# Mutating an antibody against PhnB

The target is the bacterial putative glyoxalase superfamily protein PhnB: MTRTVFALARYEDPAKAIEFLAAAFGFTAHEVSKDDSGAVVHAELLVGDDMIMIGKGQPGGPGIYVAVDDPDAHHDHAKAAGATITMELVDQSYGSREYGCADIEGNTWFFGTYRP

The starting antibody Fv, with heavy (HC) and light (LC) chains each numbered sequentially: VH: EVKLLESGGGLVQPGGSLKLSCAASGFSVEKVMMNWVRQAPGKGLEWIGEIHLYSNVVNYTPSLKDKFIISRDNAKNTLYLQMIKVRSEDTALYYCVRHRILENLLESWGQGTLVTVSA VL: QAVVTQESALTTSPGETVTLTCRSSTGGRRRRRSGNWVQEKPDHLFTGLIGGTSNRVPGVPARFSGSLIGDKAALTITGAQTEDEAIYFCALRYGFVWVFGGGTKLTVL

Modelled complex:
């Protein structure tokens, strides 16, 4: 299957952000690109069967929703790893159990059981 | 130079407990994701778990969660594996392993410490 | 649950090119495109070789390379040497969990 749309999350410090995303959310570094000074400027992280892109820049883009099988365990793990919970675990009327959080640079994430 | 040295293995009776150590040098254990892996005699590798580089968050292979406790002493630059109520199937060489997240790489392995569980 | 499959054994000769493969049994979009490769030499000496798809550990000889071939991760040894006789494990990461393959015994005759 060929994908056409990829989320792009921006960070002032991409290297540190990638380490957080891997440890807190279980994302896996696939490709990491550095500039001439050795600073990370671009990356691709595996997220289940999908992929997100990481870029250097100002954080604050749209929130990213990720479907997970066990949002309760994911929530507890992410909170312990330093994510800031911005929406408590809740059963939504459209049939999703989900939560929302901010990462170490304030980018917004949602994790839930709903799969469109 | 990165070095990892496991210790604390030996003979233990079924139902007993044992605490393994991994002394690290050449890097700080708090700044990387550290892992325990084991190899039973004549078997392949089994990942036990990891401890997070920014916190004390630990992930385990689900079937092993209640058998082990992974911890870290940053002042001593040492990783630990507490074994609980050991069984004969826990006989194995136990390795600590440094995981480099950006490279997605199980880079550095210790020489292992042997745990033998016998009646 | 994911199962990581490798050839159980391969035989090659000095100077030959040999490719070891590593495949997730779950297939589909979850087919892993990269893997970690680890070498085991006697007696139980483990060394990381390749991370991600193709990231060679510093100090690992250039004859070792990693790639993707279809739905498999691959380790290629270009110009095999007798000291390359070893067991090669691949590992894949799923969320917070590592899963190892069963290992490939490479014989160099």

All structures and shifts in binding here come from computation, not experiment.

## HC S55R and LC R93E

HC Ser55 grazes the target's Ala80 and Ala81, and LC Arg93 its Thr28. What happens when one gains a charge and the other reverses its own? Predicted affinity decreases sharply. The antibody cannot be placed reliably, so contacts offer no explanation.

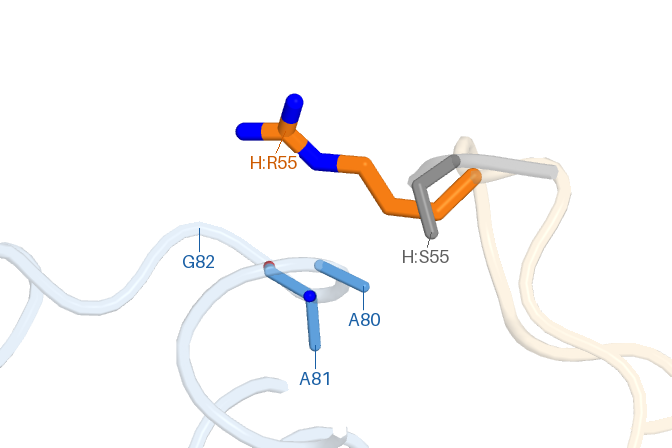
HC S55R near target Ala80, Ala81 and Gly82, with the old side chain gray, the new one orange and target residues blue. Only one of the repeated predictions is pictured each time, with dashes for its possible hydrogen bonds; some don't hold up in repeat predictions, and the text doesn't count them.

## LC R32K and LC R93V

Can lysine replace LC Arg32 against target Leu46, while valine replaces LC Arg93 near target Thr28? This candidate is a far poorer predicted binder, with no dependable pose. Either lost arginine could be responsible.

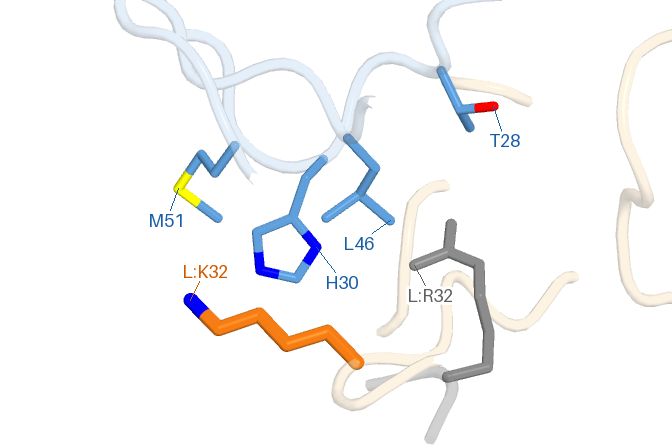
LC R32K near target Thr28, His30, Leu46 and Met51.

## HC Y54D and HC L102P

HC Tyr54 hydrogen-bonds to target Glu19, and HC Leu102 rests on the target helix at Ala15, Ile18 and Glu19. How do aspartate and proline compare? Computed binding goes down. HC Asp54 forms a salt bridge with target Lys16, and the proline keeps Ala15 and Ile18, but neither engages Glu19. That loss may outweigh the new charge pair.

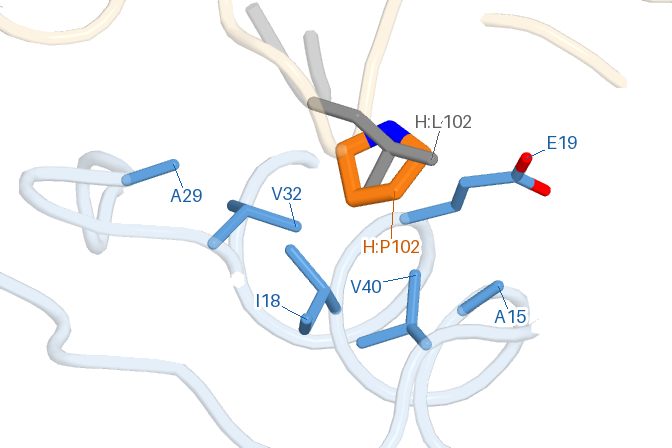
HC L102P near target Ala15, Ile18 and Glu19.

## HC L102V and LC G95A

What if HC Leu102, on that helix, shrinks to valine while LC Gly95, skimming target Gly26, becomes alanine? Predicted affinity increases, making this the best design so far.

The valine keeps the helix contacts and adds target Val32, while the alanine brushes target Gly26 and Thr28. HC Ile101 reaches target Ile18 and HC Asn104 hydrogen-bonds to the target's Ala29 backbone, though HC Met33 leaves target Ala23. A closer fit of HC CDR3 may explain the gain, but neither mutation can claim it alone.

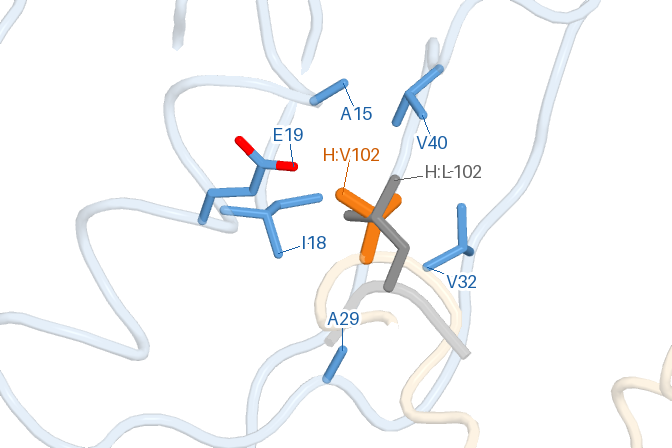
HC L102V near target Ala15, Ile18, Glu19 and Val32.

## HC H52Q

HC His52 lies against target Ala23 and His77, hydrogen-bonding to the Ala23 backbone. Does glutamine make a difference? Computed binding is essentially unchanged, and histidine stays. Glutamine preserves the Ala23 contacts and hydrogen-bonds to His77 instead of packing there, apparently an even trade.

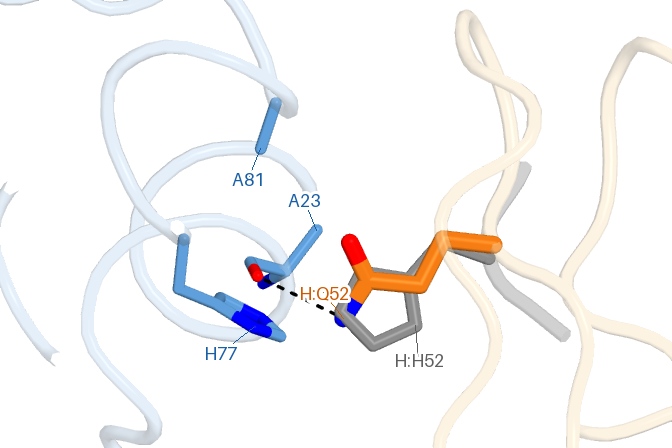
HC H52Q near target Ala23, His77 and Ala81.

## HC N104G and LC G52S

HC Asn104 hydrogen-bonds to the target's Ala29 backbone, and LC Gly52 skims target Ala29 and His30. What do glycine and serine bring? The modelled interaction gets much weaker. HC Gly104 makes no lasting contact, and the serine adds little. HC Val102 also loses target Val32, and LC Thr53 its backbone hydrogen bond to target His30, suggesting a looser hold on this strand.

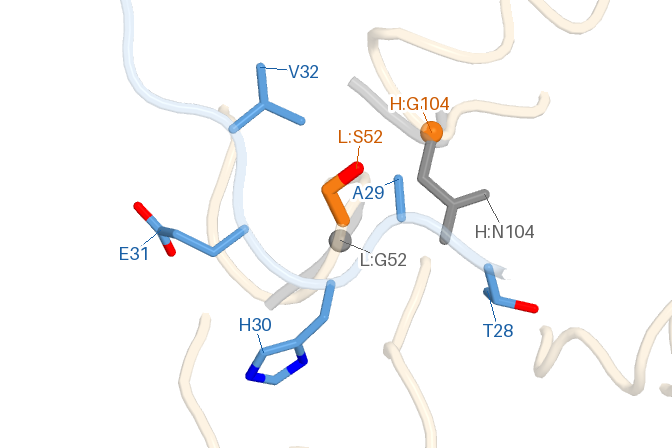
LC G52S and HC N104G beside target Thr28 through Val32.

## LC G52R

How does arginine fare in place of LC Gly52, which hardly reaches target Ala29 and His30? The candidate is expected to be a stronger binder, and the mutation is kept. LC Arg52 lies across target Ala29, His30 and Val32 without a salt bridge, so reach probably matters more than charge. HC Met33 regains target Ala23, although HC Val102 leaves the helix.

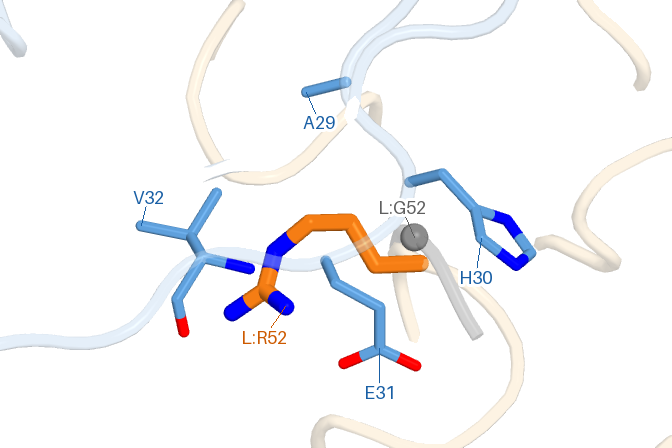
LC G52R beside target Ala29 through Val32.

## HC H52Q and LC S34A

HC His52 sits against target Ala23, and LC Ser34 hydrogen-bonds to target His30. What follows from pairing glutamine with alanine? Computed binding goes down steeply. The glutamine still meets Ala23, but the alanine has no stable partner. Since HC H52Q alone was neutral in an earlier design, the missing serine hydroxyl is the likelier cause.

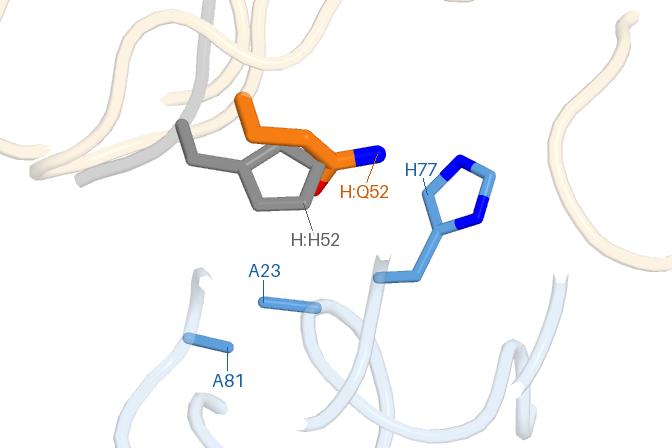
HC H52Q beside target Ala23, His77 and Ala81.

## LC F96V

LC Phe96 nestles against target Ala24, Phe25, Gly26 and His77. Will a smaller hydrophobic side chain serve? Predicted affinity decreases greatly, and no trustworthy pose emerges. Valine is probably too short to span the surface covered by the ring.

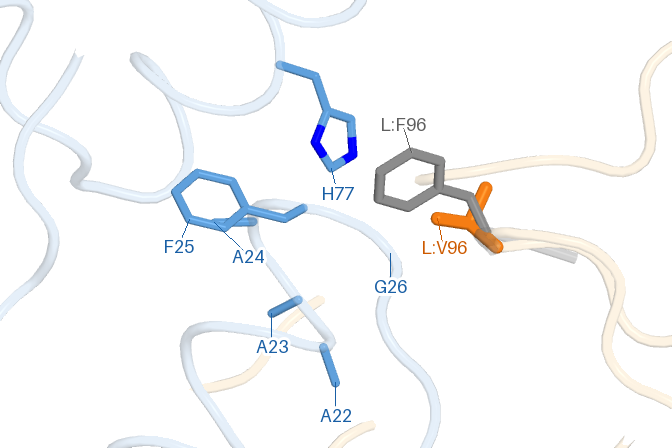
LC F96V, overlaid on the earlier design's pose, near target Ala24, Phe25, Gly26 and His77.

## HC L53Q and LC S34A

HC Leu53 leans on target Glu19, while LC Ser34 bonds to target His30. What if they become glutamine and alanine? The result is a poorer predicted binder. The glutamine adds a hydrogen bond to Glu19, and HC CDR3 regains contacts with target Ile18 and Ala29. However, the His30 bond disappears and HC Val57 leaves target His77, losses that seem to count for more.

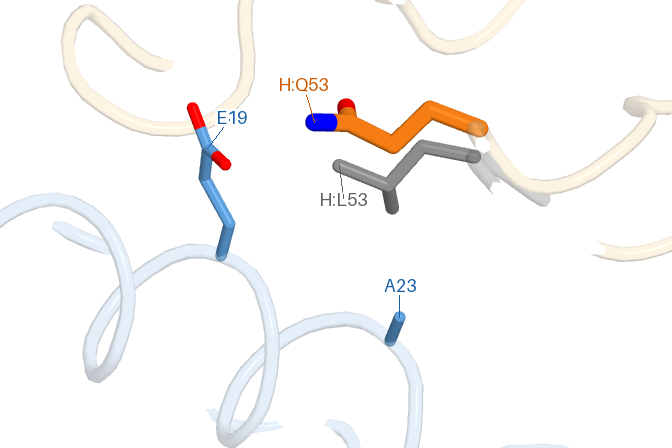
HC L53Q near target Glu19 and Ala23.

## HC L53I

Does it matter if HC Leu53, against target Glu19, becomes its isomer isoleucine? The modelled interaction gets weaker. The Glu19 contact survives, but HC Ile101 loses target Ala22. Branching nearer the backbone may nudge the neighboring loop.

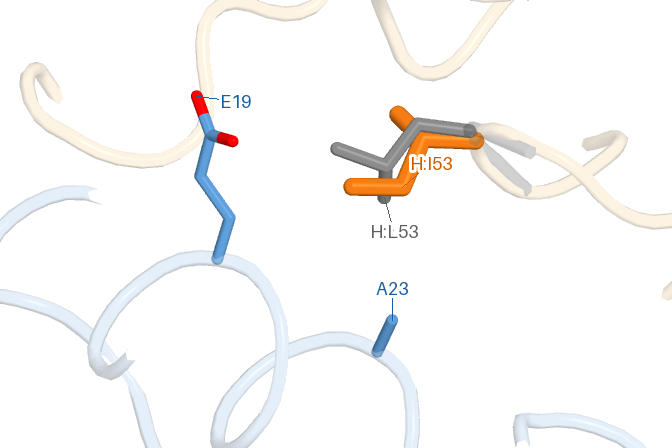
HC L53I near target Glu19 and Ala23.

## LC R93W

In the best design so far, LC Arg93 rests on target Thr28. What would tryptophan do? Computed binding goes down. The ring contacts target Ala22 and Gly26 instead, and HC Asn59 loses its hydrogen bond to target His77, perhaps because the rigid bulk shifts the fit.

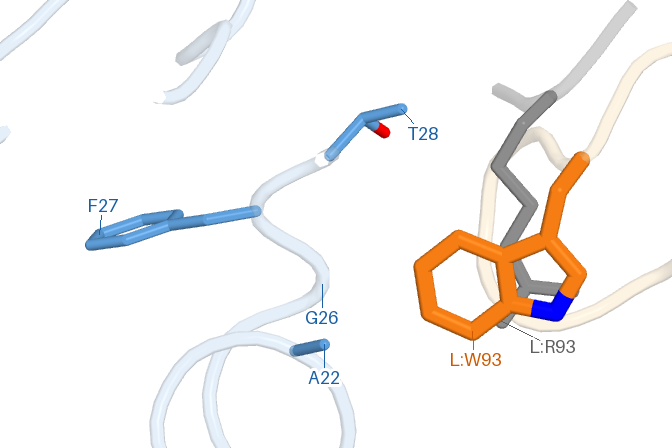
LC R93W near target Ala22, Gly26 and Thr28.

## HC I101Y and LC R52A

HC Ile101 covers target Ile18, Glu19 and Ala22, and LC Arg52 covers target Ala29, His30 and Val32. What comes of enlarging the first and trimming the second? This candidate is expected to be a much weaker binder. Its pose is uncertain, so crowding at the helix and lost reach at the strand are only plausible explanations.

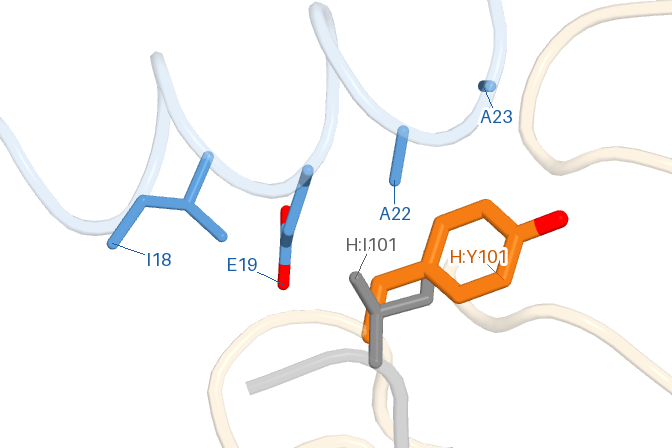
HC I101Y near target Ile18, Glu19, Ala22 and Ala23.

## HC I101V and HC E103N

HC Ile101 sits on that same helix, and HC Glu103 forms a salt bridge with target Lys34. Are valine and asparagine a better match? Predicted affinity decreases. Valine retains the helix contacts, but the bridge is gone and HC Arg100 now lies near target Lys34, where the like charges may repel. HC Val57 and HC Asn59 also lose target His77.

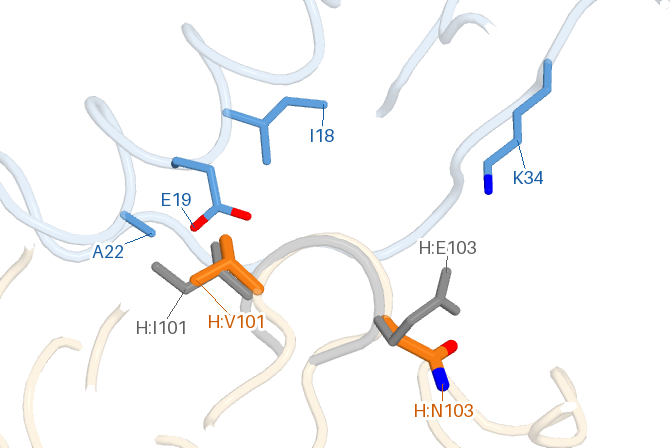
HC I101V and HC E103N near target Ile18, Glu19, Ala22 and Lys34.

## LC R52S

Can a small polar serine take over from LC Arg52 along target Ala29, His30 and Val32? The modelled interaction gets far weaker. Serine only brushes His30, and HC Val102's return to target Ile18 and Glu19 does not compensate. This supports the idea that the position needs length.

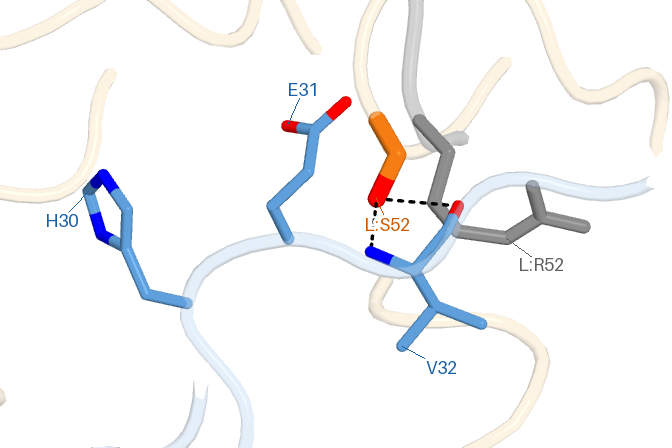
LC R52S near target His30, Glu31 and Val32, with the old binder overlaid on the new pose.

## LC A95R

LC Ala95 lightly touches target Gly26 and Thr28. Would arginine's reach help here? Computed binding goes down a long way. Arginine adds only a glancing contact with target Val68. The contacts don't explain so large a drop, though a bulky, charged group may be hard to accommodate.

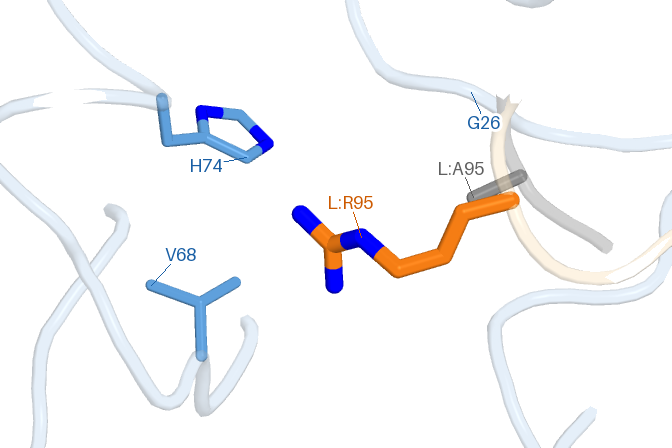
LC A95R near target Gly26, Val68 and His74.

## HC V102L and LC R33L

HC Val102 now contacts target Val32, and LC Arg33 grazes target Leu46. What if both become leucine? Predicted affinity increases, and both mutations are kept.

HC Leu102 settles on target Ala15 and Ile18, while the backbone of LC Leu33 hydrogen-bonds to target His30. LC Ser34 bonds to the target's Ala29 backbone and LC Arg32 meets target Leu46, although HC Glu103 loses its salt bridge. Better seating of LC CDR1, renewed helix packing or both could explain the gain.

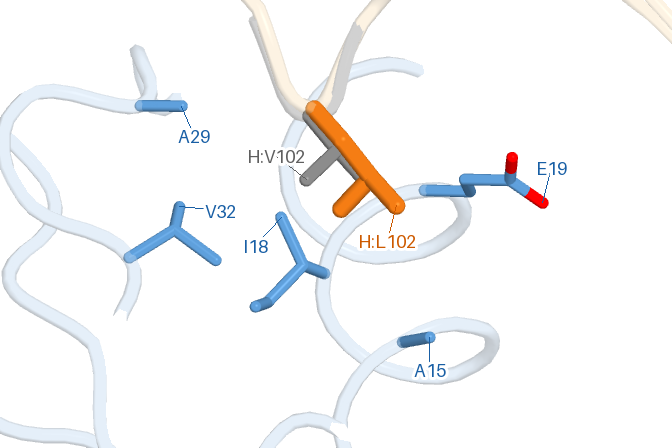
HC V102L near target Ala15, Ile18, Glu19 and Val32.

## LC R33L, G52R and G95A together

That candidate is the best overall, and a far better predicted binder than the start. With HC Leu102 restored, it differs only in the light chain.

Its sequence: VH: EVKLLESGGGLVQPGGSLKLSCAASGFSVEKVMMNWVRQAPGKGLEWIGEIHLYSNVVNYTPSLKDKFIISRDNAKNTLYLQMIKVRSEDTALYYCVRHRILENLLESWGQGTLVTVSA VL: QAVVTQESALTTSPGETVTLTCRSSTGGRRRRLSGNWVQEKPDHLFTGLIGRTSNRVPGVPARFSGSLIGDKAALTITGAQTEDEAIYFCALRYAFVWVFGGGTKLTVL

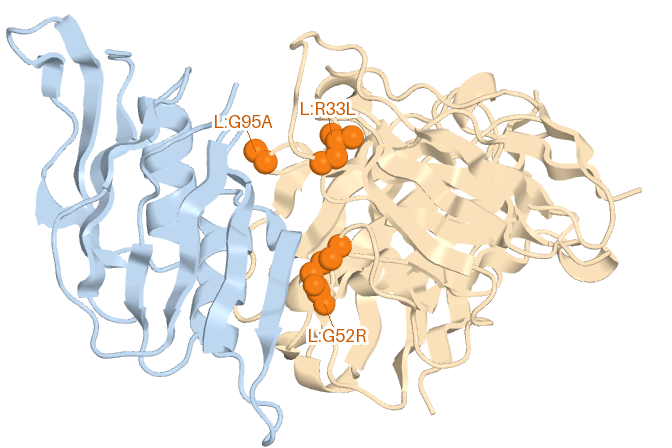
The final complex, with the target pale blue, the antibody pale orange and side chains that differ from the start as orange spheres.

## What PhnB wants from a binder

Along the target's Thr28 to Val32 strand, the predictions favor the long side chains of LC Arg52 and LC Arg93, supported by HC Asn104 and hydrogen bonds from LC Ser34 and the LC Leu33 backbone. On the target's Ala15 to Phe25 helix, they favor aliphatic packing from HC Leu53, HC Ile101 and leucine or valine at HC 102. The aromatic LC Phe96 spans the end of that helix and target His77, which HC Val57 and HC Asn59 also engage.

The predictions argue against shortening LC Arg52 or LC Phe96, and against tryptophan at LC 93, arginine at LC 95 or isoleucine at HC 53. Paired mutations also suggest, less firmly, keeping the polar side chains of LC Ser34 and HC Asn104.